# Designing a minibinder against a DUF2922 domain-containing protein

The target is a DUF2922 domain-containing protein from Lacticaseibacillus.

Target sequence: MNDSVQLRLIFATSDGARRTLSLSNISAKPSAETAEALMTTIANTNMFVSKGVVLYARPLEAWYVATTVEQIYQA

Starting design, a 71-residue minibinder: SREELIKLLEELNKEYAGKGVSVSVEITENKIIVTIEYGAKKVVLEVENNPEIYSTLVLVVARLIEEFLSQ

Here is the predicted structure of the unmutated complex.
């Protein structure tokens, strides 16, 4: 079975929009506390700026997205 | 494992060195500090040393390198 788990880290930008940093093919599911700490250290960098907007300014949400594929027929 | 984390980060450093990116890591029992440098830009990621974060941290570092290169 292919492990297709994505971690989506959702930040507020400095101008109030939402920006998602997606990590594909994670092999471990960190706790909410660990994910928050990771997002916080990313936000503290303030080095990812596009057109005057800090993209990862403030942590908002973290989601696991799991895709399960089941073969239902084979010739 | 801690050794696999270091190896993977060193592989990222080697992979991107030709593009002017350096990756270094400092690990103690309590902290992991990853530094990404690209030209005059420097990013420091600091997190508690928790084995559950290791593989995710590598993916974050790789993703942030690509963000730098896409600018």
């Amino acid at each position: 079975m292919n492990d297709s788990v994505q971690l989506r880290l959702i930040f507020a930008t400095s101008d109030g929009a939402r920006r998602t940093l997606s990590l594909s093919n994670i092999s471990a599911k960190p706790s909410a506390e660990t994910a928050e700490a990771l997002m916080t250290t990313i936000a503290n960098t303030n080095m990812f700026v596009s057109k005057g907007v800090v993209l990862y300014a403030r942590p908002l949400e973290a989601w696991y997205v799991a895709t399960t594929v089941e073969q239902i027929y084979q010739a | 494992s801690r050794e696999e984390l270091i190896k993977l980060l060193e592989e990222l450093n080697k992979e991107y060195a030709g593009k002017g990116v350096s990756v270094s890591v400092e690990i103690t029992e309590n902290k992991i500090i990853v530094t990404i440098e690209y030209g005059a830009k420097k990013v420091v990621l600091e997190v508690e040393n928790n084995p559950e974060i290791y593989s995710t941290l590598v993916l974050v570092v790789a993703r942030l390198i690509e963000e730098f290169l896409s600018q």

Structures and binding effects on this page are all computed predictions; none has been measured in an experiment.

## Round 1: V44W/T56V

Applied to the starting design, which is the first baseline, V44W/T56V is predicted to disfavor binding. The baseline stays as it is. Position 44 is on the binder's strand 3, where both Val and Trp make only slight contact with the target's Thr41 and Thr45. Position 56 is on helix 2. Thr56 only grazes a group of target residues, while Val56 sits firmly against Leu7, Ile26 and Pro30. Elsewhere, the binder's Val60 loses the target's Leu38 and Arg63 loses Leu23. The gain at 56 does not explain the drop, and the two changes cannot be separated.

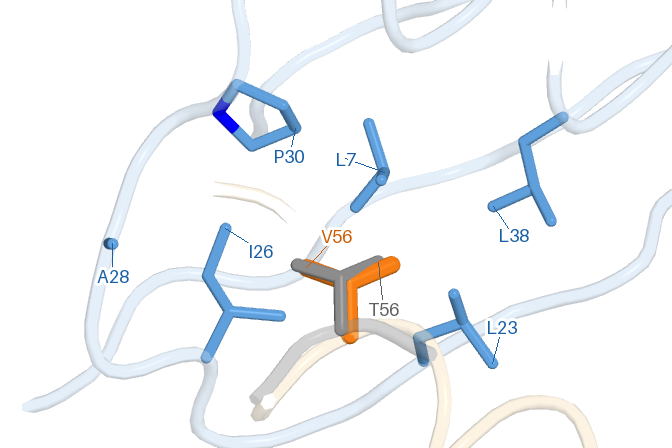
T56V in close-up, with the old side chain gray, the new one orange, and the target's Leu7, Leu23, Ile26, Ala28, Pro30 and Leu38 blue. Throughout, dashed lines are the polar contacts of just the one model drawn; a bond that most other predictions lack is treated as absent in the text.

## Round 2: V47L/S55E

V47L/S55E is probably a better binder, by prediction, and becomes the new baseline. On strand 3, Val47 touches the target's Leu38 and Thr41; the longer Leu47 also reaches Ala37. At the start of helix 2, Ser55 has a single hydrogen bond to the target's Ser27. Glu55 keeps a bond to Ser27, adds others to the backbone of Ser27 and Ala28, and lies against Ile26. A likely reason is that Glu, longer than Ser and with more polar atoms to offer, suits this polar loop, though Leu47 may contribute as well.

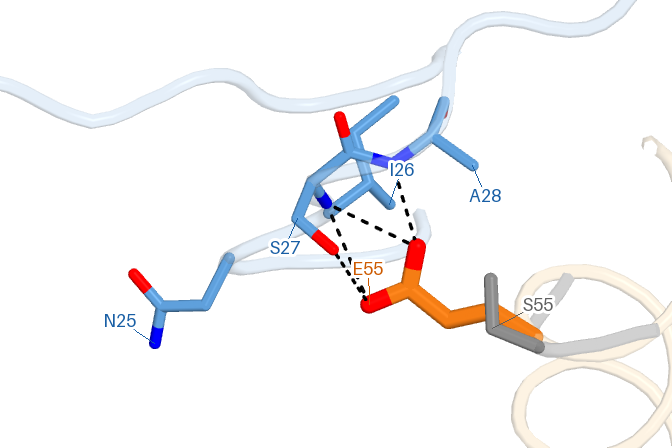
S55E in close-up, with the target's Asn25, Ile26, Ser27 and Ala28.

## Round 3: T56L/E67D

With T56L/E67D, the binder's predicted affinity for the target falls, and the baseline is kept. Leu56 makes firm contact with the target's Leu7, Leu23, Ile26, Pro30 and Leu38, where Thr56 touches lightly. Further along helix 2, Glu67 forms a salt bridge with the target's Arg19 and a hydrogen bond to Tyr56. Asp67 keeps the bond to Tyr56 but loses the salt bridge. Asp carries the same charge on a shorter side chain, so its reduced reach may outweigh the greasy contacts gained at 56.

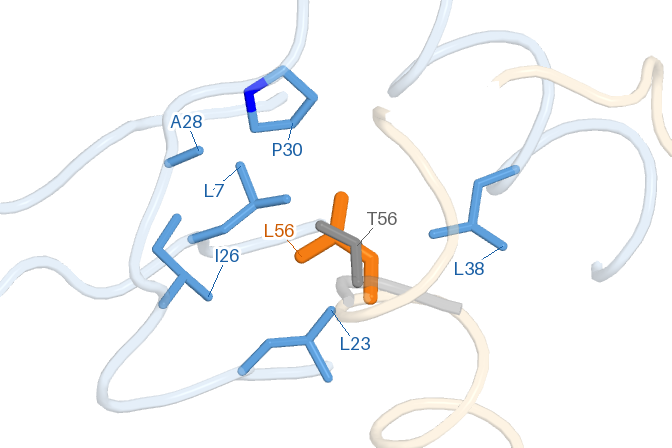
T56L in close-up, with the target's Leu7, Leu23, Ile26, Ala28, Pro30 and Leu38.

## Round 4: N50S/R63G

Applied to the baseline, N50S/R63G is predicted to disfavor binding, so it is not carried forward. Asn50, in the loop before helix 2, hydrogen-bonds to the target's Thr34; Ser50 has no lasting contact. On helix 2, Arg63 lies along the target's Leu21 and bonds to the backbone of Ser22, whereas Gly63 only brushes Leu21. Both positions lose contact, plausibly because the new side chains are too small to reach, and the loss cannot be divided between them.

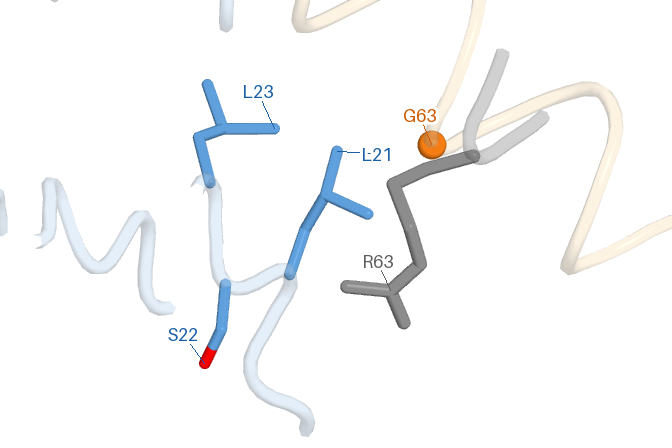
R63G in close-up, with the target's Leu21, Ser22 and Leu23.

## Round 5: E55G/V60A

E55G/V60A is probably a neutral change, according to the model, and the baseline stands. Gly55 has no side chain, so the contacts of Glu55 with the target's Ile26, Ser27 and Ala28 disappear. In the middle of helix 2, Ala60 still touches the target's Leu23 and Leu38 but gives up Ile42. Neighbors make up some ground: Leu59 meets Ile26, Arg63 meets Leu23 and Leu64 meets Ile42. These new contacts may offset the losses, but the pair does not show what either change does alone.

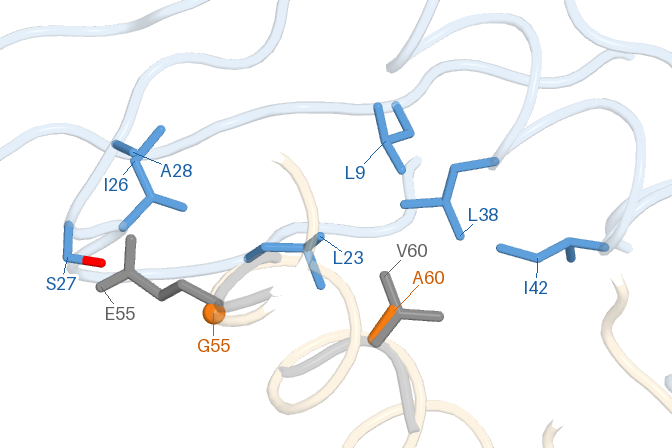
V60A and E55G in close-up, with the target's Leu9, Leu23, Ile26, Ser27, Ala28, Leu38 and Ile42.

## Round 6: V44Y/L47M

With V44Y/L47M, the predicted affinity for the target stays about where it was, and the baseline is unchanged. Tyr44, like Val44, makes only slight contact with the target's Thr41 and Thr45. Leu47 covers Ala37, Leu38 and Thr41, while Met47 keeps only Leu38. Met is also greasy and of similar size, which may be why the narrower contact costs little here.

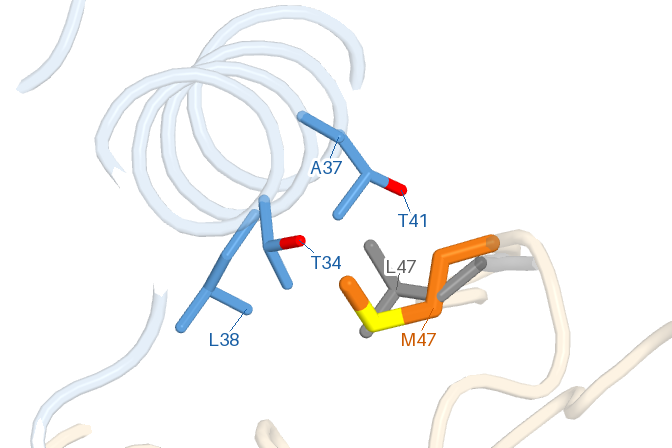
L47M in close-up, with the target's Thr34, Ala37, Leu38 and Thr41.

## Round 7: T56L/V60A

Applied to the baseline, T56L/V60A is predicted to favor binding, and it becomes the new baseline. Leu56 settles against the target's Leu7, Leu23, Pro30 and Leu38, which Thr56 touches only lightly. Ala60 keeps Leu23 and Leu38 but loses Ile42, which the binder's Leu64 now covers along with Tyr56. A larger greasy side chain at 56 plausibly suits this greasy patch, with the smaller Ala60 perhaps making room nearby. The round tests them only as a pair.

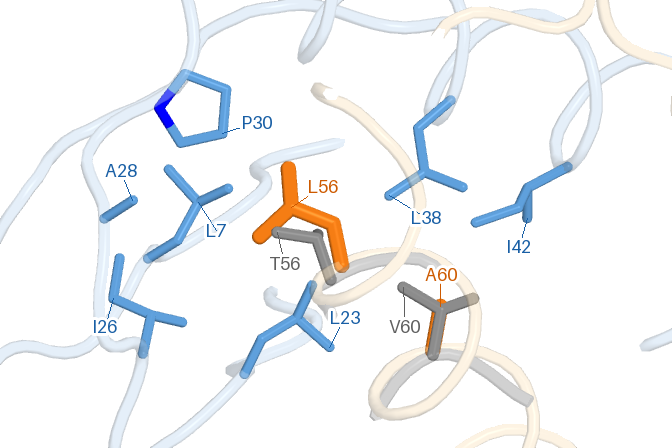
T56L and V60A in close-up, with the target's Leu7, Leu23, Ile26, Ala28, Pro30, Leu38 and Ile42.

## Round 8: E52Y/I53T

E52Y/I53T is probably a much worse binder, by prediction, and the baseline is kept. At the start of helix 2, Glu52 touches the target's Pro30, Ser31 and Thr34 and hydrogen-bonds to Ser31 and Thr34. Tyr52 holds none of this. Ile53 sits against Thr34 and Leu38, while the smaller, more polar Thr53 keeps only Thr34. The lost hydrogen bonds of Glu52 probably weigh heavily, though Thr53 may add to the damage.

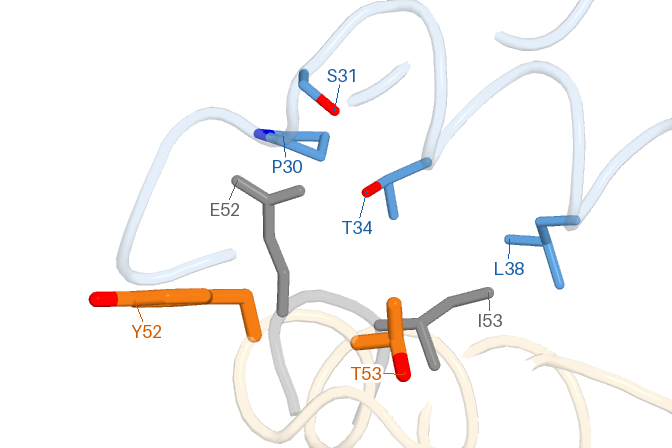
E52Y and I53T in close-up, with the target's Pro30, Ser31, Thr34 and Leu38.

## Round 9: E55D/E67R

With E55D/E67R, the binder's predicted affinity for the target falls, and the baseline stays. Asp55 keeps a hydrogen bond to the target's Ser27 but loses the bond to its backbone and the contact with Ile26. At 67, the salt bridge between Glu and the target's Arg19 gives way to two positive charges close together, and the bond to Tyr56 is lost. Repulsion between the two Arg residues is a likely contributor.

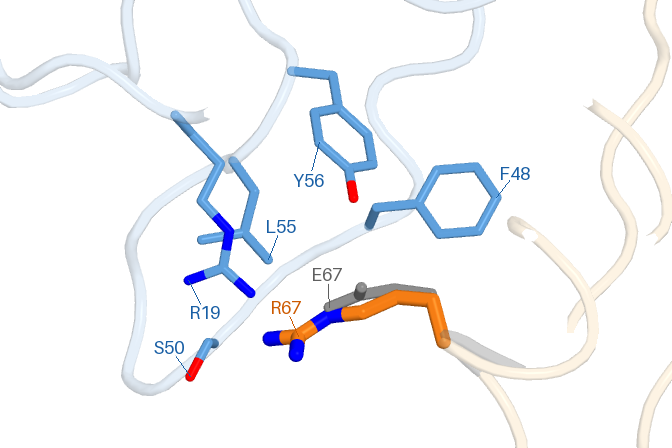
E67R in close-up, with the target's Arg19, Phe48, Ser50, Leu55 and Tyr56.

## Round 10: E55Q/L59F

Applied to the baseline, E55Q/L59F is predicted to disfavor binding strongly, and it is dropped. Gln55 keeps its hydrogen bonds to the target's Ser27 and its contact with Ile26, though it has no charge. One turn along helix 2, Leu59 touches the target's Leu23, and the larger Phe59 also reaches Asn25 and Ile26. With so much contact kept or gained, the interface does not explain so large a drop.

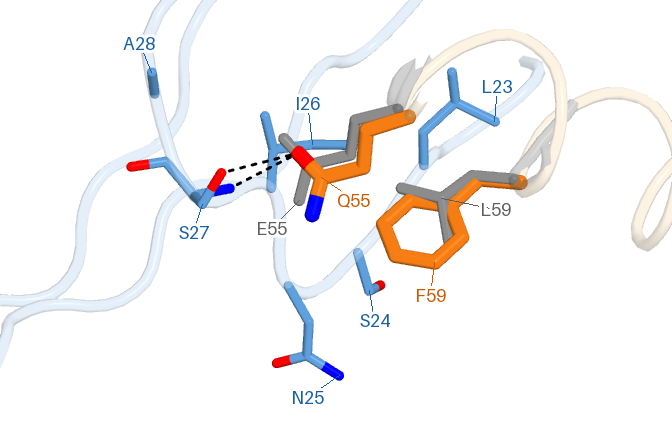
E55Q and L59F in close-up, with the target's Leu23, Ser24, Asn25, Ile26, Ser27 and Ala28.

## Round 11: E46P/F68L

E46P/F68L is probably a better binder, by prediction, and becomes the new baseline. Position 46 is on strand 3, and its backbone hydrogen bond to the target's Thr41 is present with either residue. Near the end of helix 2, Phe68 and Leu68 both rest on the target's Phe48. Because the contacts hardly differ, they do not explain the improvement or show which change brings it.

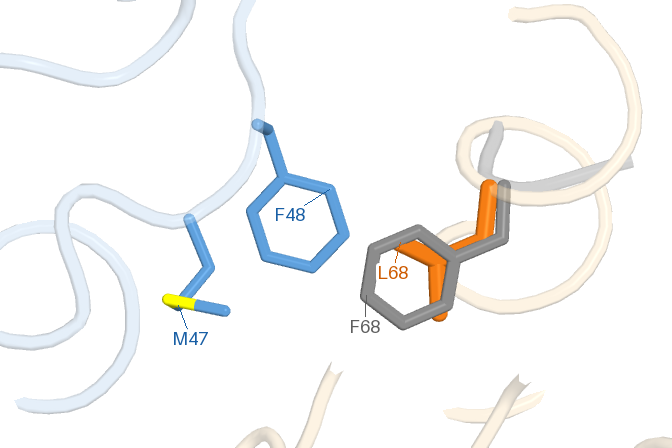
F68L in close-up, with the target's Met47 and Phe48.

## Round 12: E55R/A60V

With E55R/A60V, the predicted affinity for the target falls sharply, and the baseline is unchanged. Arg55 only grazes the target's Ser27, losing the hydrogen bonds and the Ile26 contact of Glu55. Val60 regains Ile42 while keeping Leu23 and Leu38, but Leu64 lets go of Ile42 and Asn50 loses its bond to Thr34. The lost hydrogen bonds at 55 are a plausible cause, although Val60 could share in it.

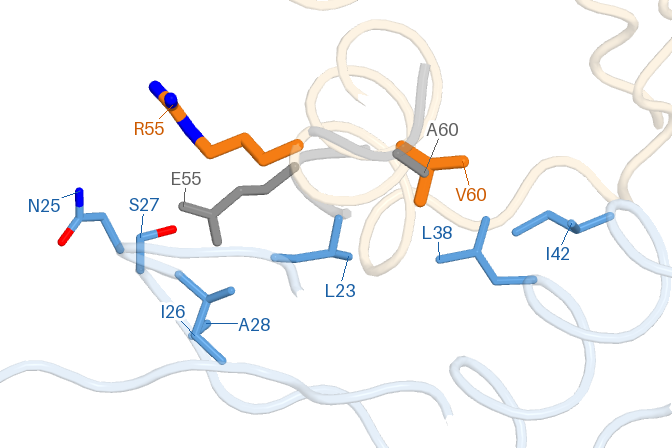
A60V and E55R in close-up, with the target's Leu23, Asn25, Ile26, Ser27, Ala28, Leu38 and Ile42.

## Round 13: I53L/E67Y

Applied to the baseline, I53L/E67Y is predicted to disfavor binding, and the baseline stays. Leu53 keeps the target's Thr34 but not Leu38. Tyr67 still touches Phe48 and Leu55 and gains a hydrogen bond to the backbone of Val49, but it loses the bond to Tyr56 and the salt bridge to Arg19. Tyr is uncharged and cannot replace that salt bridge, which may account for part of the loss.

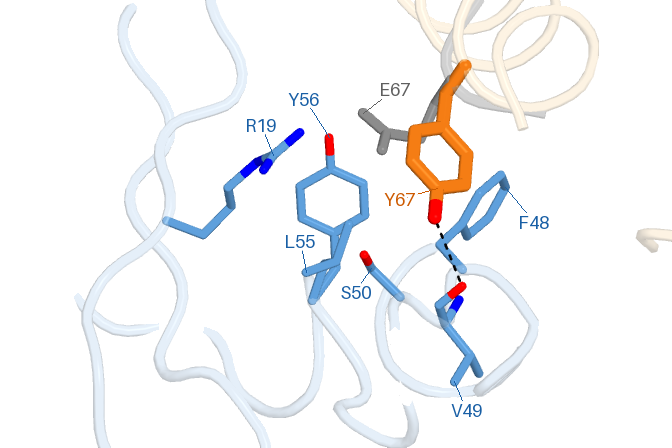
E67Y in close-up, with the target's Arg19, Phe48, Val49, Ser50, Leu55 and Tyr56.

## Round 14: L56N/L64R

L56N/L64R is probably a much worse binder, by prediction, and is not kept. In the baseline, Leu56 rests on the target's Leu7, Leu23, Pro30 and Leu38, and Leu64 on Ile42, Phe48 and Tyr56. For the variant, the model does not settle on a reliable placement, so its contacts cannot be described. Putting a polar and a charged side chain in two greasy positions is a likely reason.

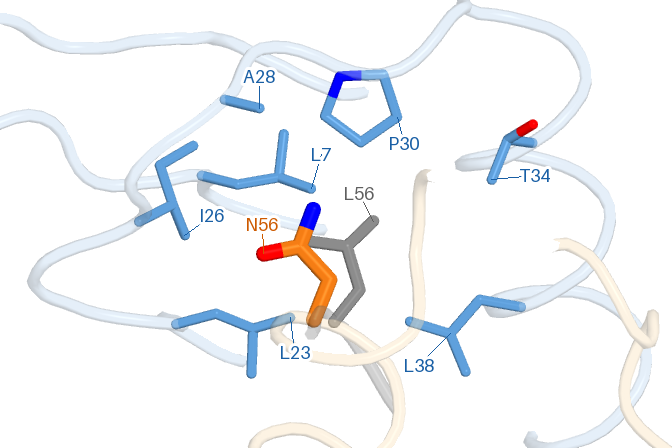
L56N in close-up, the variant laid onto the earlier design's pose, with the target's Leu7, Leu23, Ile26, Ala28, Pro30, Thr34 and Leu38.

## Round 15: K42R/S70A

With K42R/S70A, the predicted affinity for the target stays about where it was, and so does the baseline. On strand 3, Lys42 and Arg42 both make only slight contact with the target's Met47, and both carry a positive charge. Position 70, near the end of helix 2, has no lasting contact with the target before or after. Little at the interface changes, which fits the result.

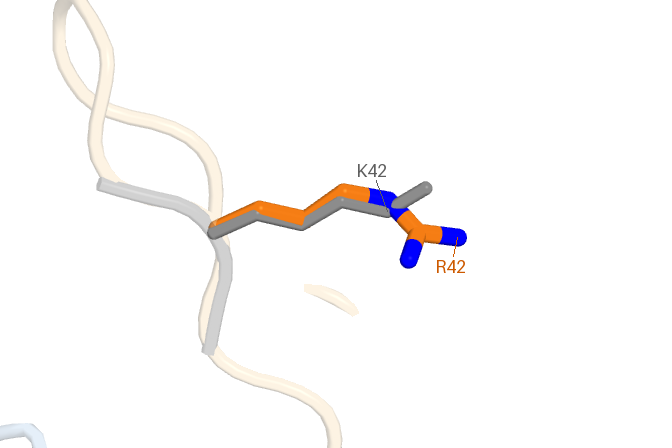
K42R in close-up, with no target residue close enough to be drawn.

## Round 16: A60L/E67M

Applied to the baseline, A60L/E67M is predicted to disfavor binding, and it is set aside. Leu60 adds the target's Leu21 and Ile42 to the Leu23 and Leu38 that Ala60 already touches, but Leu45 and Leu64 both lose Ile42. Met67 stays on Phe48 and Tyr56 without the salt bridge to Arg19 or the hydrogen bond to Tyr56. Uncharged Met cannot pair with Arg19, which may outweigh the added contact at 60.

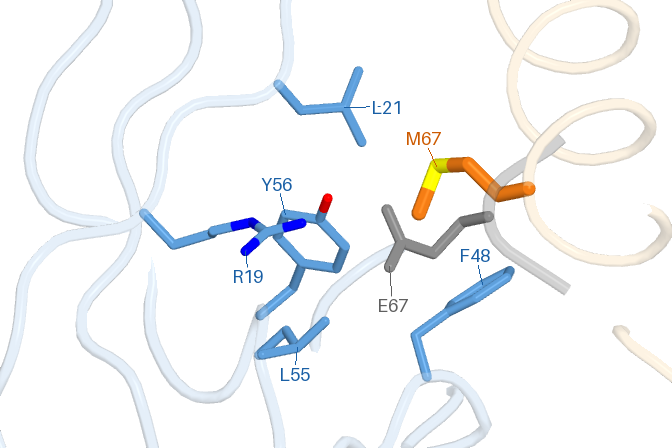
E67M in close-up, with the target's Arg19, Leu21, Phe48, Leu55 and Tyr56.

## Round 17: V43A/E55H

V43A/E55H is probably a worse binder, by prediction, and the baseline is kept. On strand 3, Val43 touches the target's Thr45, Met47 and Phe48; the smaller Ala43 loses Phe48. His55 only brushes Asn25 and Ser27, without the hydrogen bonds of Glu55. Both sites give up contact, so the drop may come from either or both.

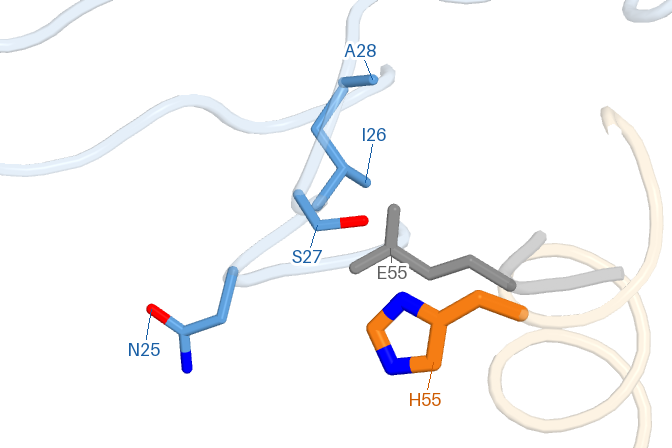
E55H in close-up, with the target's Asn25, Ile26, Ser27 and Ala28.

## Round 18: K42E/R63S

With K42E/R63S, the binder's predicted affinity for the target falls, and the baseline stands. Glu42 reverses the charge of Lys42, yet each makes only slight contact with the target's Met47. Arg63 lies against Leu21, while the shorter Ser63 just grazes Leu21, Ser22 and Leu23. The loss of Arg63's reach may matter, but the charge change at 42 cannot be ruled out.

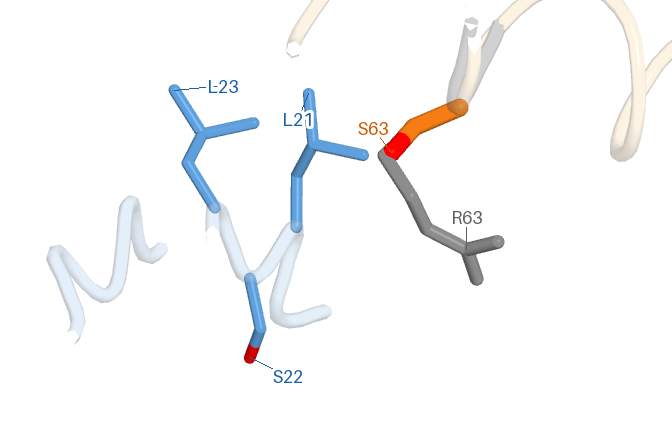
R63S in close-up, with the target's Leu21, Ser22 and Leu23.

## The final design

The baseline from round 11 is the overall best, and its predicted binding is far better than that of the starting design. It carries E46P, V47L, S55E, T56L, V60A and F68L.

Final design: SREELIKLLEELNKEYAGKGVSVSVEITENKIIVTIEYGAKKVVLPLENNPEIYELLVLAVARLIEELLSQ

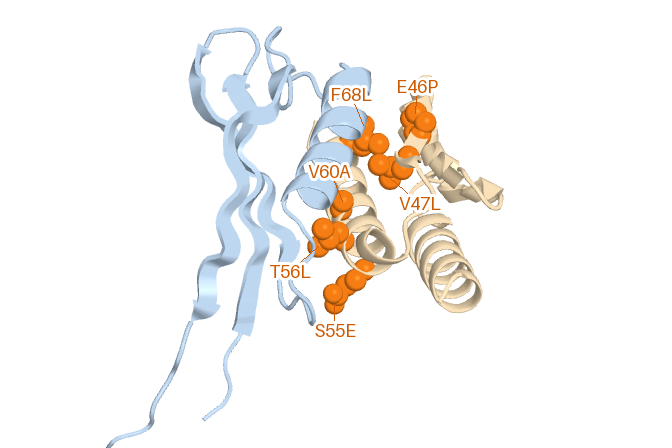
The whole final complex, with the target pale blue, the binder pale orange, and the side chains that differ from the start shown as orange spheres.

## What this target wants from a binder

The predictions favor a binder whose helix 2 combines greasy and acidic side chains, supported by strand 3. Every change was tested in a pair, so these lessons remain tentative.

Two acidic positions stand out. At 55, Glu bonds to the target's Ser27; Asp, Gln, Arg and His all appear in weaker variants, while Gly comes out level alongside V60A. At 67, Glu pairs with Arg19, and Asp, Arg, Tyr and Met all appear in weaker variants. Glu52, bonded to Ser31 and Thr34, also looks worth keeping.

The greasy positions are 53, 56 and 64 on the helix, and 43 and 47 on the strand. Leu56 does well beside Ala60 but not beside Asp67, and Ile53 is favored over Thr or Leu. Leu and Met look similar at 47. At 60, small Ala seems sufficient, as larger Val and Leu bring no visible benefit in their pairs. Arg63 seems to help through its length, since Gly and Ser both accompany losses.

The things to avoid are a positive charge near Arg19, polar or charged residues in the greasy patch, and judging a change by added contact alone: Val56 and Phe59 both gain contact in variants predicted to bind less well.